The target is mycothiol acetyltransferase from Actinomycetes.

Target sequence: MATATVRPATDDDVDAIMGIQDRTWRTAYAGLLPEEAFASLTSDAARSHWTDAVHAGDGFHLLVALEGDEIVGFAAAARYAGAGDLSIAEVSALLVEPRWGRRGHGGRLLATAATALRAAGEQTGRVWVPEADAASRGFYARAGWEPDGAVRTLDTGTGTIREIRMAGTLDLRLVE

Starting minibinder: ESLKDLPNAFILRIRYEDDDEEYEVYVAFSKDEFVYVGEDPDGVTREYTDEEYKQAFRLYGFNLNNIYF

Structure prediction before any mutation:
């Protein structure tokens, strides 16, 4: 029986995390990013940065989702550095392998991150979501988050990606 | 030096809009290094501390992808 779990990442998970990012980006951003951008995801520099992220501590949470023994997703979240006195955290990444999607891994990742962030004193979460990505917008809307009015446009030189910021309470209402 | 002088680099320009504020951030990716240039619209690279690189990676290197659940 395969068991779906979420836990903190370790050094042994770094290659899996990098692989998930590489595969999801190549699916999501095909035709929008050049090969150099994709190649950077599996570079020695990227490995070093993910290894540092595993050991960052102090309110930075890097989590992996497992289906049985297989890592199928990850999330990164931490206190927003620009929050000042506010109790705001940002989900900087939340990715699930496309073939493992819609099995609750995303919800477990977000719920686990939110619990850890609340335990550290954070109250509000933020995330950037591609405006055209209805599935992602729906996912965060189900968590009770809403667009807060901020927008960013990522210009890759060969195309643009418009993202909206969604925000809401870390006291989540996910059913799964 | 400018961002375009970096060999084999891919440059991502991120334009932020939040009510009355607009600003741009430039991020360079290459096979051998990750280079963050910040809000300088001229794109001049500078030496960054290890902590500045780590923070830029966490804030900008991760934020291109929240698509699959």
């Amino acid at each position: 029986m395969a068991t779906a779990t979420v836990r903190p990442a370790t050094d042994d998970d770094v290659d899996a995390i990098m692989g998930i990012q590489d595969r999801t980006w190549r699916t999501a951003y095909a035709g929008l990013l050049p090969e150099e951008a994709f190649a950077s995801l599996t570079s020695d520099a990227a490995r070093s940065h993910w290894t540092d992220a595993v050991h960052a501590g102090d309110g930075f949470h890097l989590l992996v989702a497992l289906e049985g023994d297989e890592i199928v997703g990850f999330a990164a979240a931490a206190r927003y550095a620009g929050a000042g006195d506010l109790s705001i955290a940002e989900v900087s990444a939340l990715l699930v392998e496309p073939r493992w999607g819609r099995r609750g891994h995303g919800g477990r990742l977000l719920a686990t991150a939110a619990t850890a962030l609340r335990a550290a004193g954070e109250q509000t979460g933020r995330v950037w979501v591609p405006e055209a990505d209805a599935a992602s917008r729906g996912f965060y809307a189900r968590a009770g988050w809403e667009p807060d009015g901020a927008v960013r446009t990522l210009d890759t030189g060969t195309g643009t990606i418009r993202e909206i910021r969604m925000a809401g309470t870390l006291d989540l209402r996910l059913v799964e | 030096e400018s961002l375009k002088d970096l060999p084999n680099a891919f440059i991502l320009r991120i334009r932020y809009e939040d009510d009355d504020e607009e600003y741009e951030v430039y991020v360079a990716f290459s096979k051998d290094e990750f280079v963050y240039v910040g809000e300088d619209p001229d794109g001049v690279t500078r030496e960054y501390t290890d902590e500045e690189y780590k923070q830029a990676f966490r804030l900008y290197g991760f934020n291109l992808n929240n698509i699959y659940f």

Every structure and outcome here is computed by a structural model, so the effects are plausible predictions that no experiment has checked.

Our first trial puts tyrosine in place of the binder's Arg13, isoleucine in place of Leu64 and valine in place of Tyr68. Arg13 makes a backbone hydrogen bond and a salt bridge with target Asp155. Leu64 rests against target Trp25, Tyr29 and Leu154, while Tyr68 only brushes Leu94, Val96 and Ser136.

The combination is predicted to be harmful, and the model cannot place the binder with confidence. A lost charge pair or a reshaped loop could be responsible. The starting design remains the template, our best design so far.

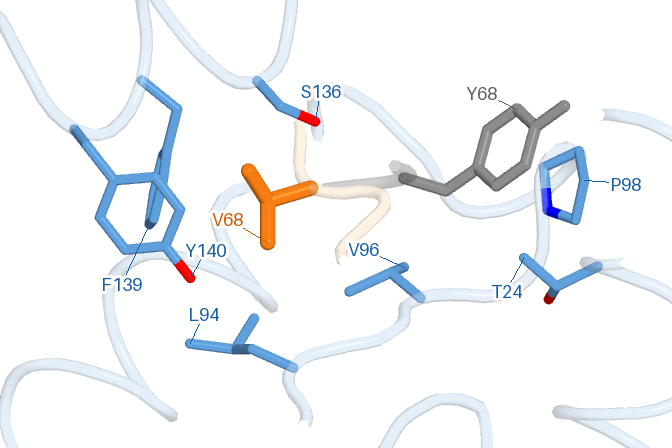
Valine in place of Tyr68 near target Leu94, Val96 and Ser136, with the old side chain gray, the new one orange and target residues blue. Throughout, dashed lines are the polar contacts of just the one model drawn; the discussion ignores those that don't recur across predictions.

Next, tyrosine again goes in place of Arg13, the partner of target Asp155, with serine in place of Leu64, which lies on the target's Trp25 and Tyr29.

This variant is inferior by the score and has no reliable pose. Serine offers little to cover aromatic rings, although the tyrosine shared with the previous trial is equally suspect.

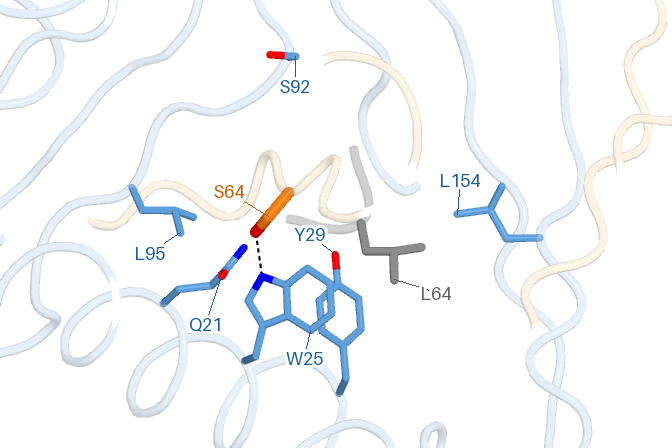
Serine in place of Leu64 near target Trp25, Tyr29 and Leu154.

Now take histidine in place of Arg15, in the binder's first strand, where it pairs backbone to backbone with target Thr153.

The design is predicted to bind more tightly and becomes the template. Histidine keeps the same bond, which needs no particular side chain, so the contacts leave the gain unexplained.

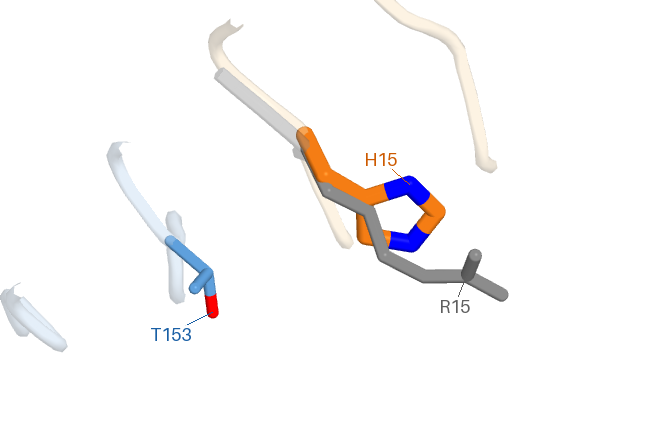
Histidine in place of Arg15 beside target Thr153.

We then try glutamine in place of Phe10 and glutamate in place of Phe29. Phe10 sits against target Pro34, Glu36, Ala37 and Thr156; Phe29 just grazes Ser40.

Binding is predicted to be much weaker, with no dependable pose. Removing these rings may cost both a hydrophobic contact and some of the binder's own packing.

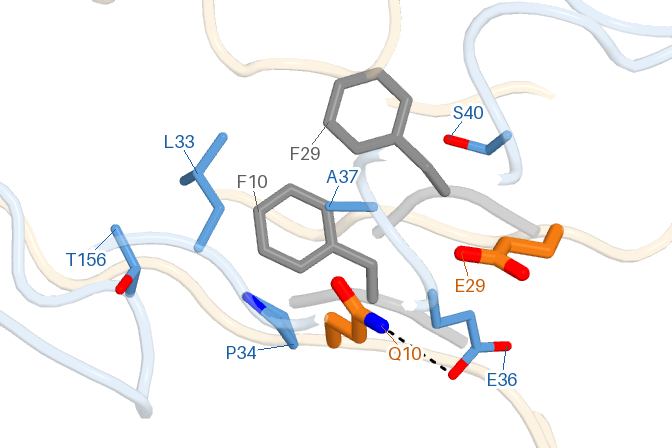
Glutamine in place of Phe10 and glutamate in place of Phe29, with target Pro34, Glu36, Ala37, Ser40 and Thr156.

The next trial puts isoleucine in place of Leu12 and tyrosine in place of Arg13, Phe57 and Phe69. On the target, Leu12 touches Leu154 and Thr156, Arg13 holds Asp155, Phe57 meets His49 and Trp50, and Phe69 bonds to Arg102 through the backbone.

The set is predicted to be harmful, and the pose is again uncertain. Every variant with Tyr13 has this problem, which implicates it without isolating it.

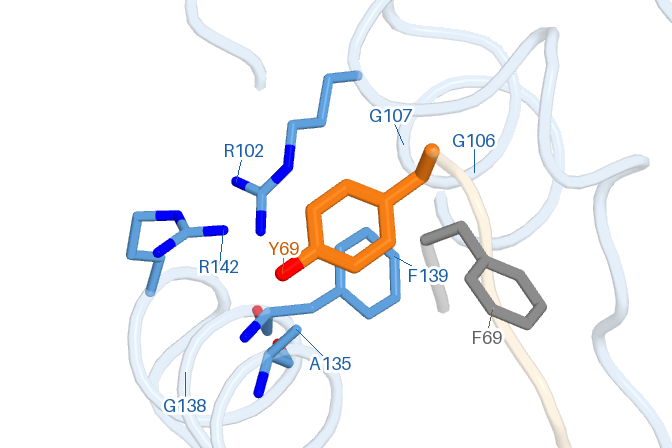
Tyrosine in place of Phe69 near target Arg102 and Phe139, with the variant laid onto the earlier design's pose.

Consider phenylalanine in place of Arg58, alanine in place of Asn63, aspartate in place of Asn65 and isoleucine in place of Phe69. Arg58, in the binder's helix, touches target Phe60. In the tail, Asn63 skims target Arg152 and Leu154, Asn65 hydrogen-bonds to Gln21 and Trp25, and Phe69 has its backbone bond to Arg102.

The result is far superior by the score and becomes the template. Phe58 spreads across target Phe60, Ala76, Ala77, Ala78 and Ser92, a largely nonpolar surface that probably suits a ring better than a charge. Asp65 keeps its predecessor's hydrogen bonds and adds a backbone bond to target Leu94. Ile69 settles against target Leu94, Ser136 and Phe139, while Ala63 makes only light contact. The changes share the credit.

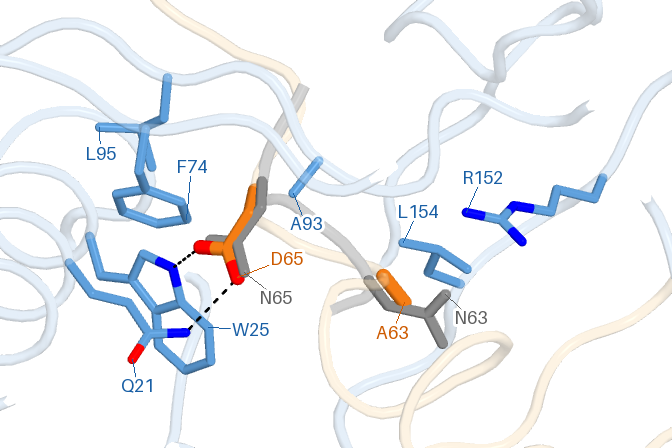
Aspartate in place of Asn65 and alanine in place of Asn63, with target Gln21, Trp25, Arg152 and Leu154.

Staying in the tail, we put glutamine in place of Leu64, histidine in place of Asn66 and arginine in place of Tyr68. Leu64 has packing and backbone bonds with target Trp25 and Tyr29, Asn66 bonds to the backbone of Ser92 and Leu94, and Tyr68 touches Ala28.

This variant is predicted to bind more weakly. Gln64 hardly reaches the rings, His66 moves to target Ala28, Tyr29 and Pro130, and Arg68 meets Pro98. A new hydrogen bond from His66 to Tyr29 apparently cannot replace the lost anchors.

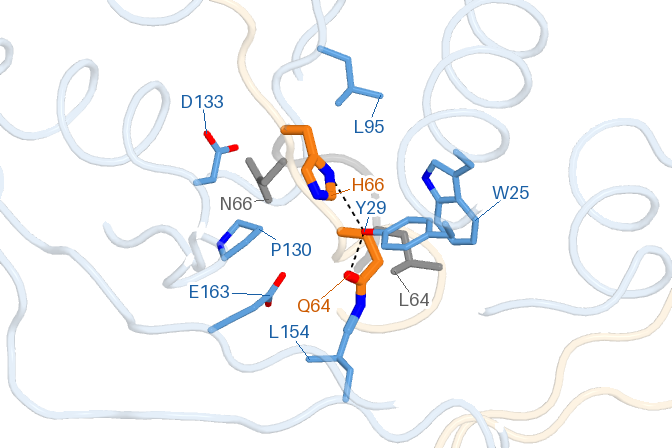
Histidine in place of Asn66 and glutamine in place of Leu64, with target Trp25, Tyr29 and Pro130.

Here we have histidine in place of Asp18, arginine in place of Tyr53, glutamate in place of Leu64 and leucine in place of Ile69. Asp18 forms a salt bridge with target Arg165, and Tyr53 hydrogen-bonds to His49. Leu64 lies on target Trp25 and Tyr29, and Ile69 on Leu94, Ser136 and Phe139.

The variant is inferior by the score. The pose shifts, the salt bridge disappears and Arg53 finds no stable partner. Glu64 retains only target Tyr29, and Leu69 only Phe139. The cost is probably spread over several sites.

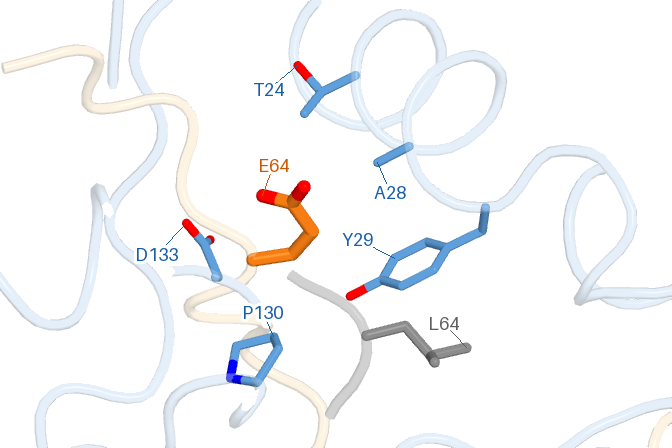
Glutamate in place of Leu64 near target Ala28 and Tyr29, with the old binder laid onto the new pose.

Now come arginine in place of Phe57, serine in place of Phe58 and glutamate in place of Ala63. Phe57 leans on target His49, Phe58 covers the patch around Phe60, and Ala63 is close to Arg152.

These changes are predicted to be very harmful. Arg57 and Ser58 scarcely touch the target, and Glu63 makes a backbone bond to its Arg152. Stripping the helix of nonpolar packing is a likely cause.

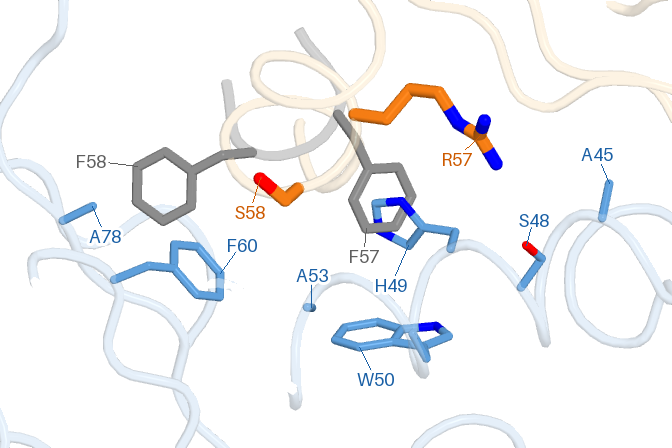
Serine in place of Phe58 and arginine in place of Phe57, with target His49, Phe60 and Ala78.

We next put leucine in place of both Phe57, which touches target His49, and Tyr68, which touches target Ala28.

The pair is predicted to be helpful, and we carry it forward. Leu57 keeps His49 and adds target Ala53. Leu68 nestles among target Leu94, Ser136, Phe139 and Tyr140, a mostly hydrophobic site that seems to suit its shape. Either change could supply the gain.

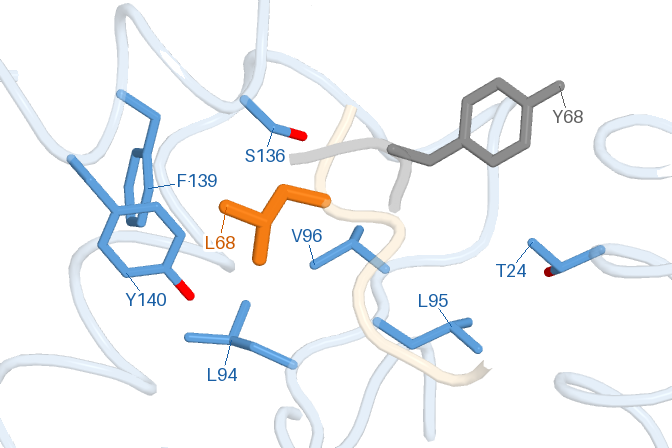
Leucine in place of Tyr68 among target Leu94, Ser136, Phe139 and Tyr140.

Then we try aspartate in place of Glu17, glycine in place of Glu39 and lysine in place of Ala56. Only Glu17 has a steady contact, a backbone bond to target Val151.

Predicted binding is weaker. Asp17 keeps that bond and the other new residues stay out of contact, but the binder's neighbouring Asp18 loses its salt bridge to target Arg165, which may contribute.

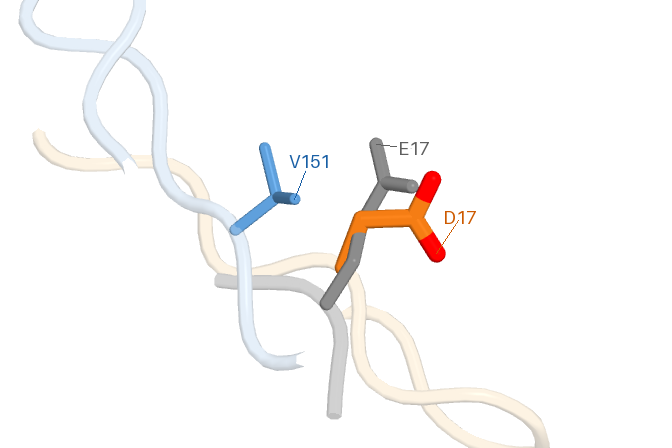
Aspartate in place of Glu17 beside target Val151.

The following trial has methionine in place of Ile14, tyrosine in place of Phe29, glutamine in place of Lys54 and isoleucine in place of Asp65. On the target, Ile14 touches Arg152 and Leu154, Phe29 grazes Ser40, and Lys54 bonds to the backbone of Ala56. Asp65 hydrogen-bonds to target Gln21, Trp25 and Leu94.

By the score, this is far inferior. Met14 loses Arg152, Gln54 loses its hydrogen bond and Tyr29 still grazes Ser40. Ile65 is left merely brushing the target's Tyr29. Its side chain cannot accept hydrogen bonds, so losing that polar anchor is plausibly the main cost.

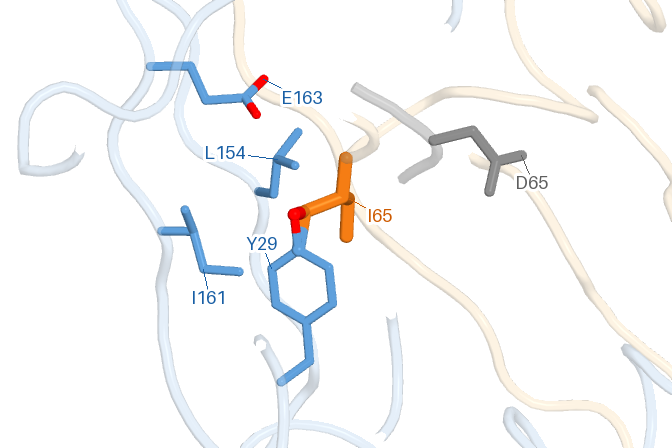
Isoleucine in place of Asp65 near target Tyr29, with the old binder laid onto the new pose.

Now take glutamate in place of Asp32, glutamine in place of Glu33, glutamate in place of Ala63 and phenylalanine in place of Leu68. Asp32 and Glu33 skim target Ala45, Ala63 skims Arg152, and Leu68 occupies the site by Phe139.

The variant is predicted to bind much more weakly. Glu32 and Gln33 remain peripheral, and Glu63 gains a salt bridge with target Arg152. Phe68, however, only brushes target Asp133 and Ser136. Its ring may fit poorly where leucine sat, and the new charge pair does not rescue the design.

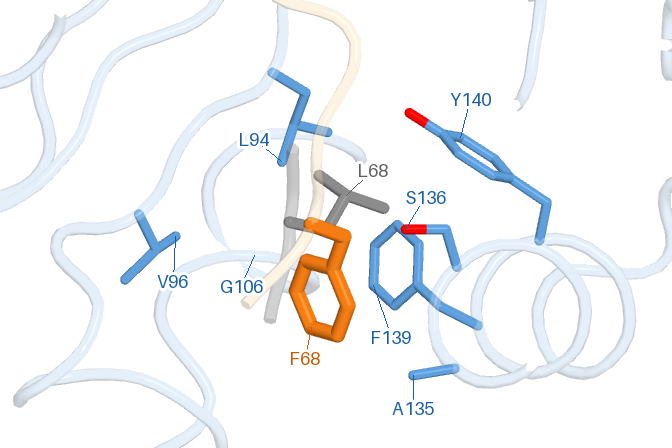
Phenylalanine in place of Leu68 near target Leu94, Ser136, Phe139 and Tyr140.

Next are alanine in place of Asp18, tyrosine in place of Phe29, lysine in place of Phe58 and valine in place of Leu68. The old residues respectively pair with target Arg165, graze Ser40, cover the Phe60 patch and fill the Phe139 site.

Together these are predicted to be harmful. Ala18 loses the salt bridge, though the binder's Asp19 takes it up, and Tyr29 changes little. Lys58 keeps only target Phe60, and Val68 moves to Val96 and Pro98. Reduced hydrophobic packing probably matters.

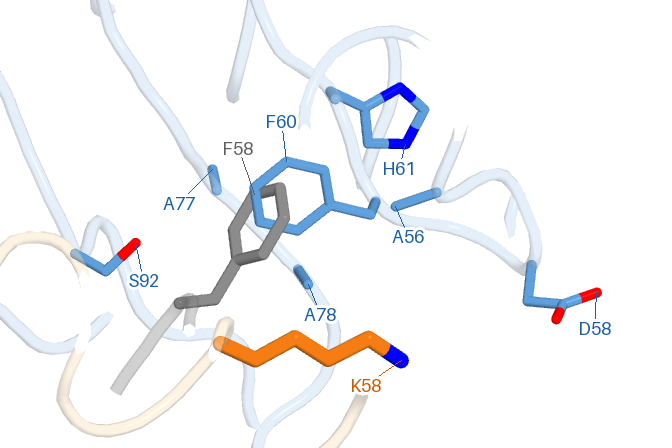
Lysine in place of Phe58 near target Phe60, Ala77, Ala78 and Ser92.

We now put lysine in place of Arg13, alanine in place of Val37 and arginine in place of Gln55. Arg13 holds target Asp155, Val37 has no stable contact, and Gln55 touches target Phe60 and Ala81.

This design is superior by the score and becomes the template. Lys13 keeps the backbone bond and packing without the salt bridge, so that bridge appears dispensable. Ala37 stays out of contact. Arg55 lies against target Tyr80, a pairing that may help, though the trial does not isolate it.

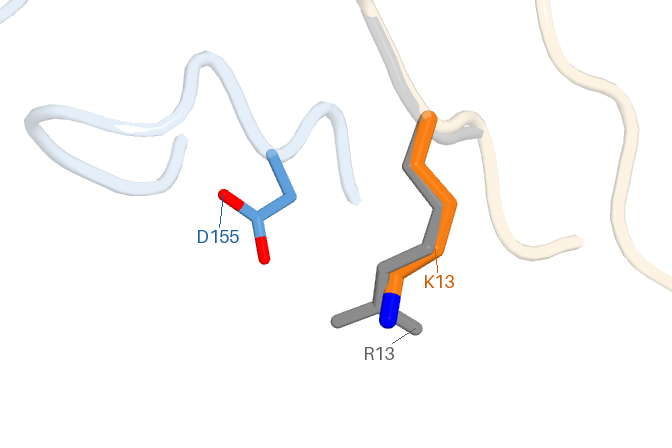
Lysine in place of Arg13 beside target Asp155.

Now consider lysine in place of the binder's Ala56 on its own, at a helix position with no steady target contact.

The change is predicted to be harmful. Lysine finds no partner either, so contacts offer no explanation. It may also have contributed to the earlier decline when it accompanied Asp17 and Gly39.

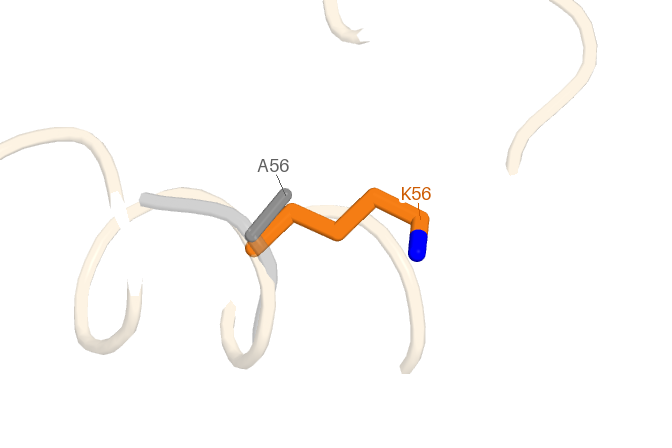
Lysine in place of Ala56, with no target residue close enough to draw.

The template with Lys13, Ala37 and Arg55 is therefore the best design, far superior to the start by the score and with a confidently predicted interface.

Final minibinder: ESLKDLPNAFILKIHYEDDDEEYEVYVAFSKDEFVYAGEDPDGVTREYTDEEYKRALFLYGFALDNILI

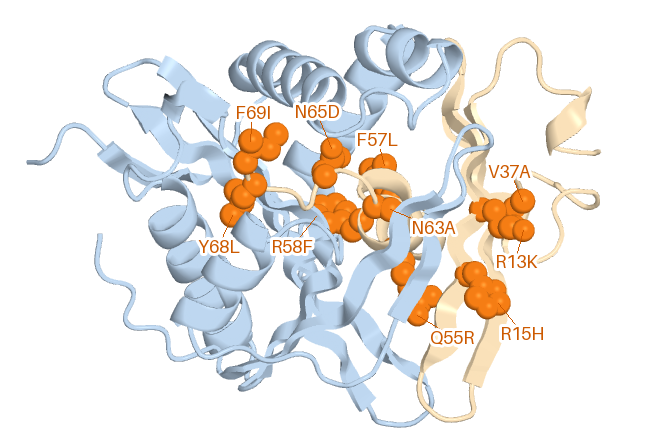
The whole final complex, with the target pale blue, the binder pale orange and side chains that differ from the start as orange spheres.

So what does this target want? The predictions favor a strand that pairs through binder positions 13, 15 and 17 with target Asp155, Thr153 and Val151. Lysine suits 13 and histidine 15. Nonpolar Phe10, Leu12 and Ile14 pack alongside, with an aspartate at 18 facing target Arg165.

In the helix, they favor phenylalanine at 58 over the target's Phe60 patch, supported by the binder's Phe62, with Tyr53 and Leu57 against target His49. In the tail, they favor leucine at 64 on target Trp25 and Tyr29, hydrogen-bonding aspartate and asparagine at 65 and 66, and leucine at 68 by target Phe139.

They argue against tyrosine at 13, polar residues at 10, 58 or 64, glutamate at 63, isoleucine at 65 and phenylalanine or valine at 68, though all of these come from combined changes. Lysine at 56 is disfavored even alone, so a position without target contacts can still matter.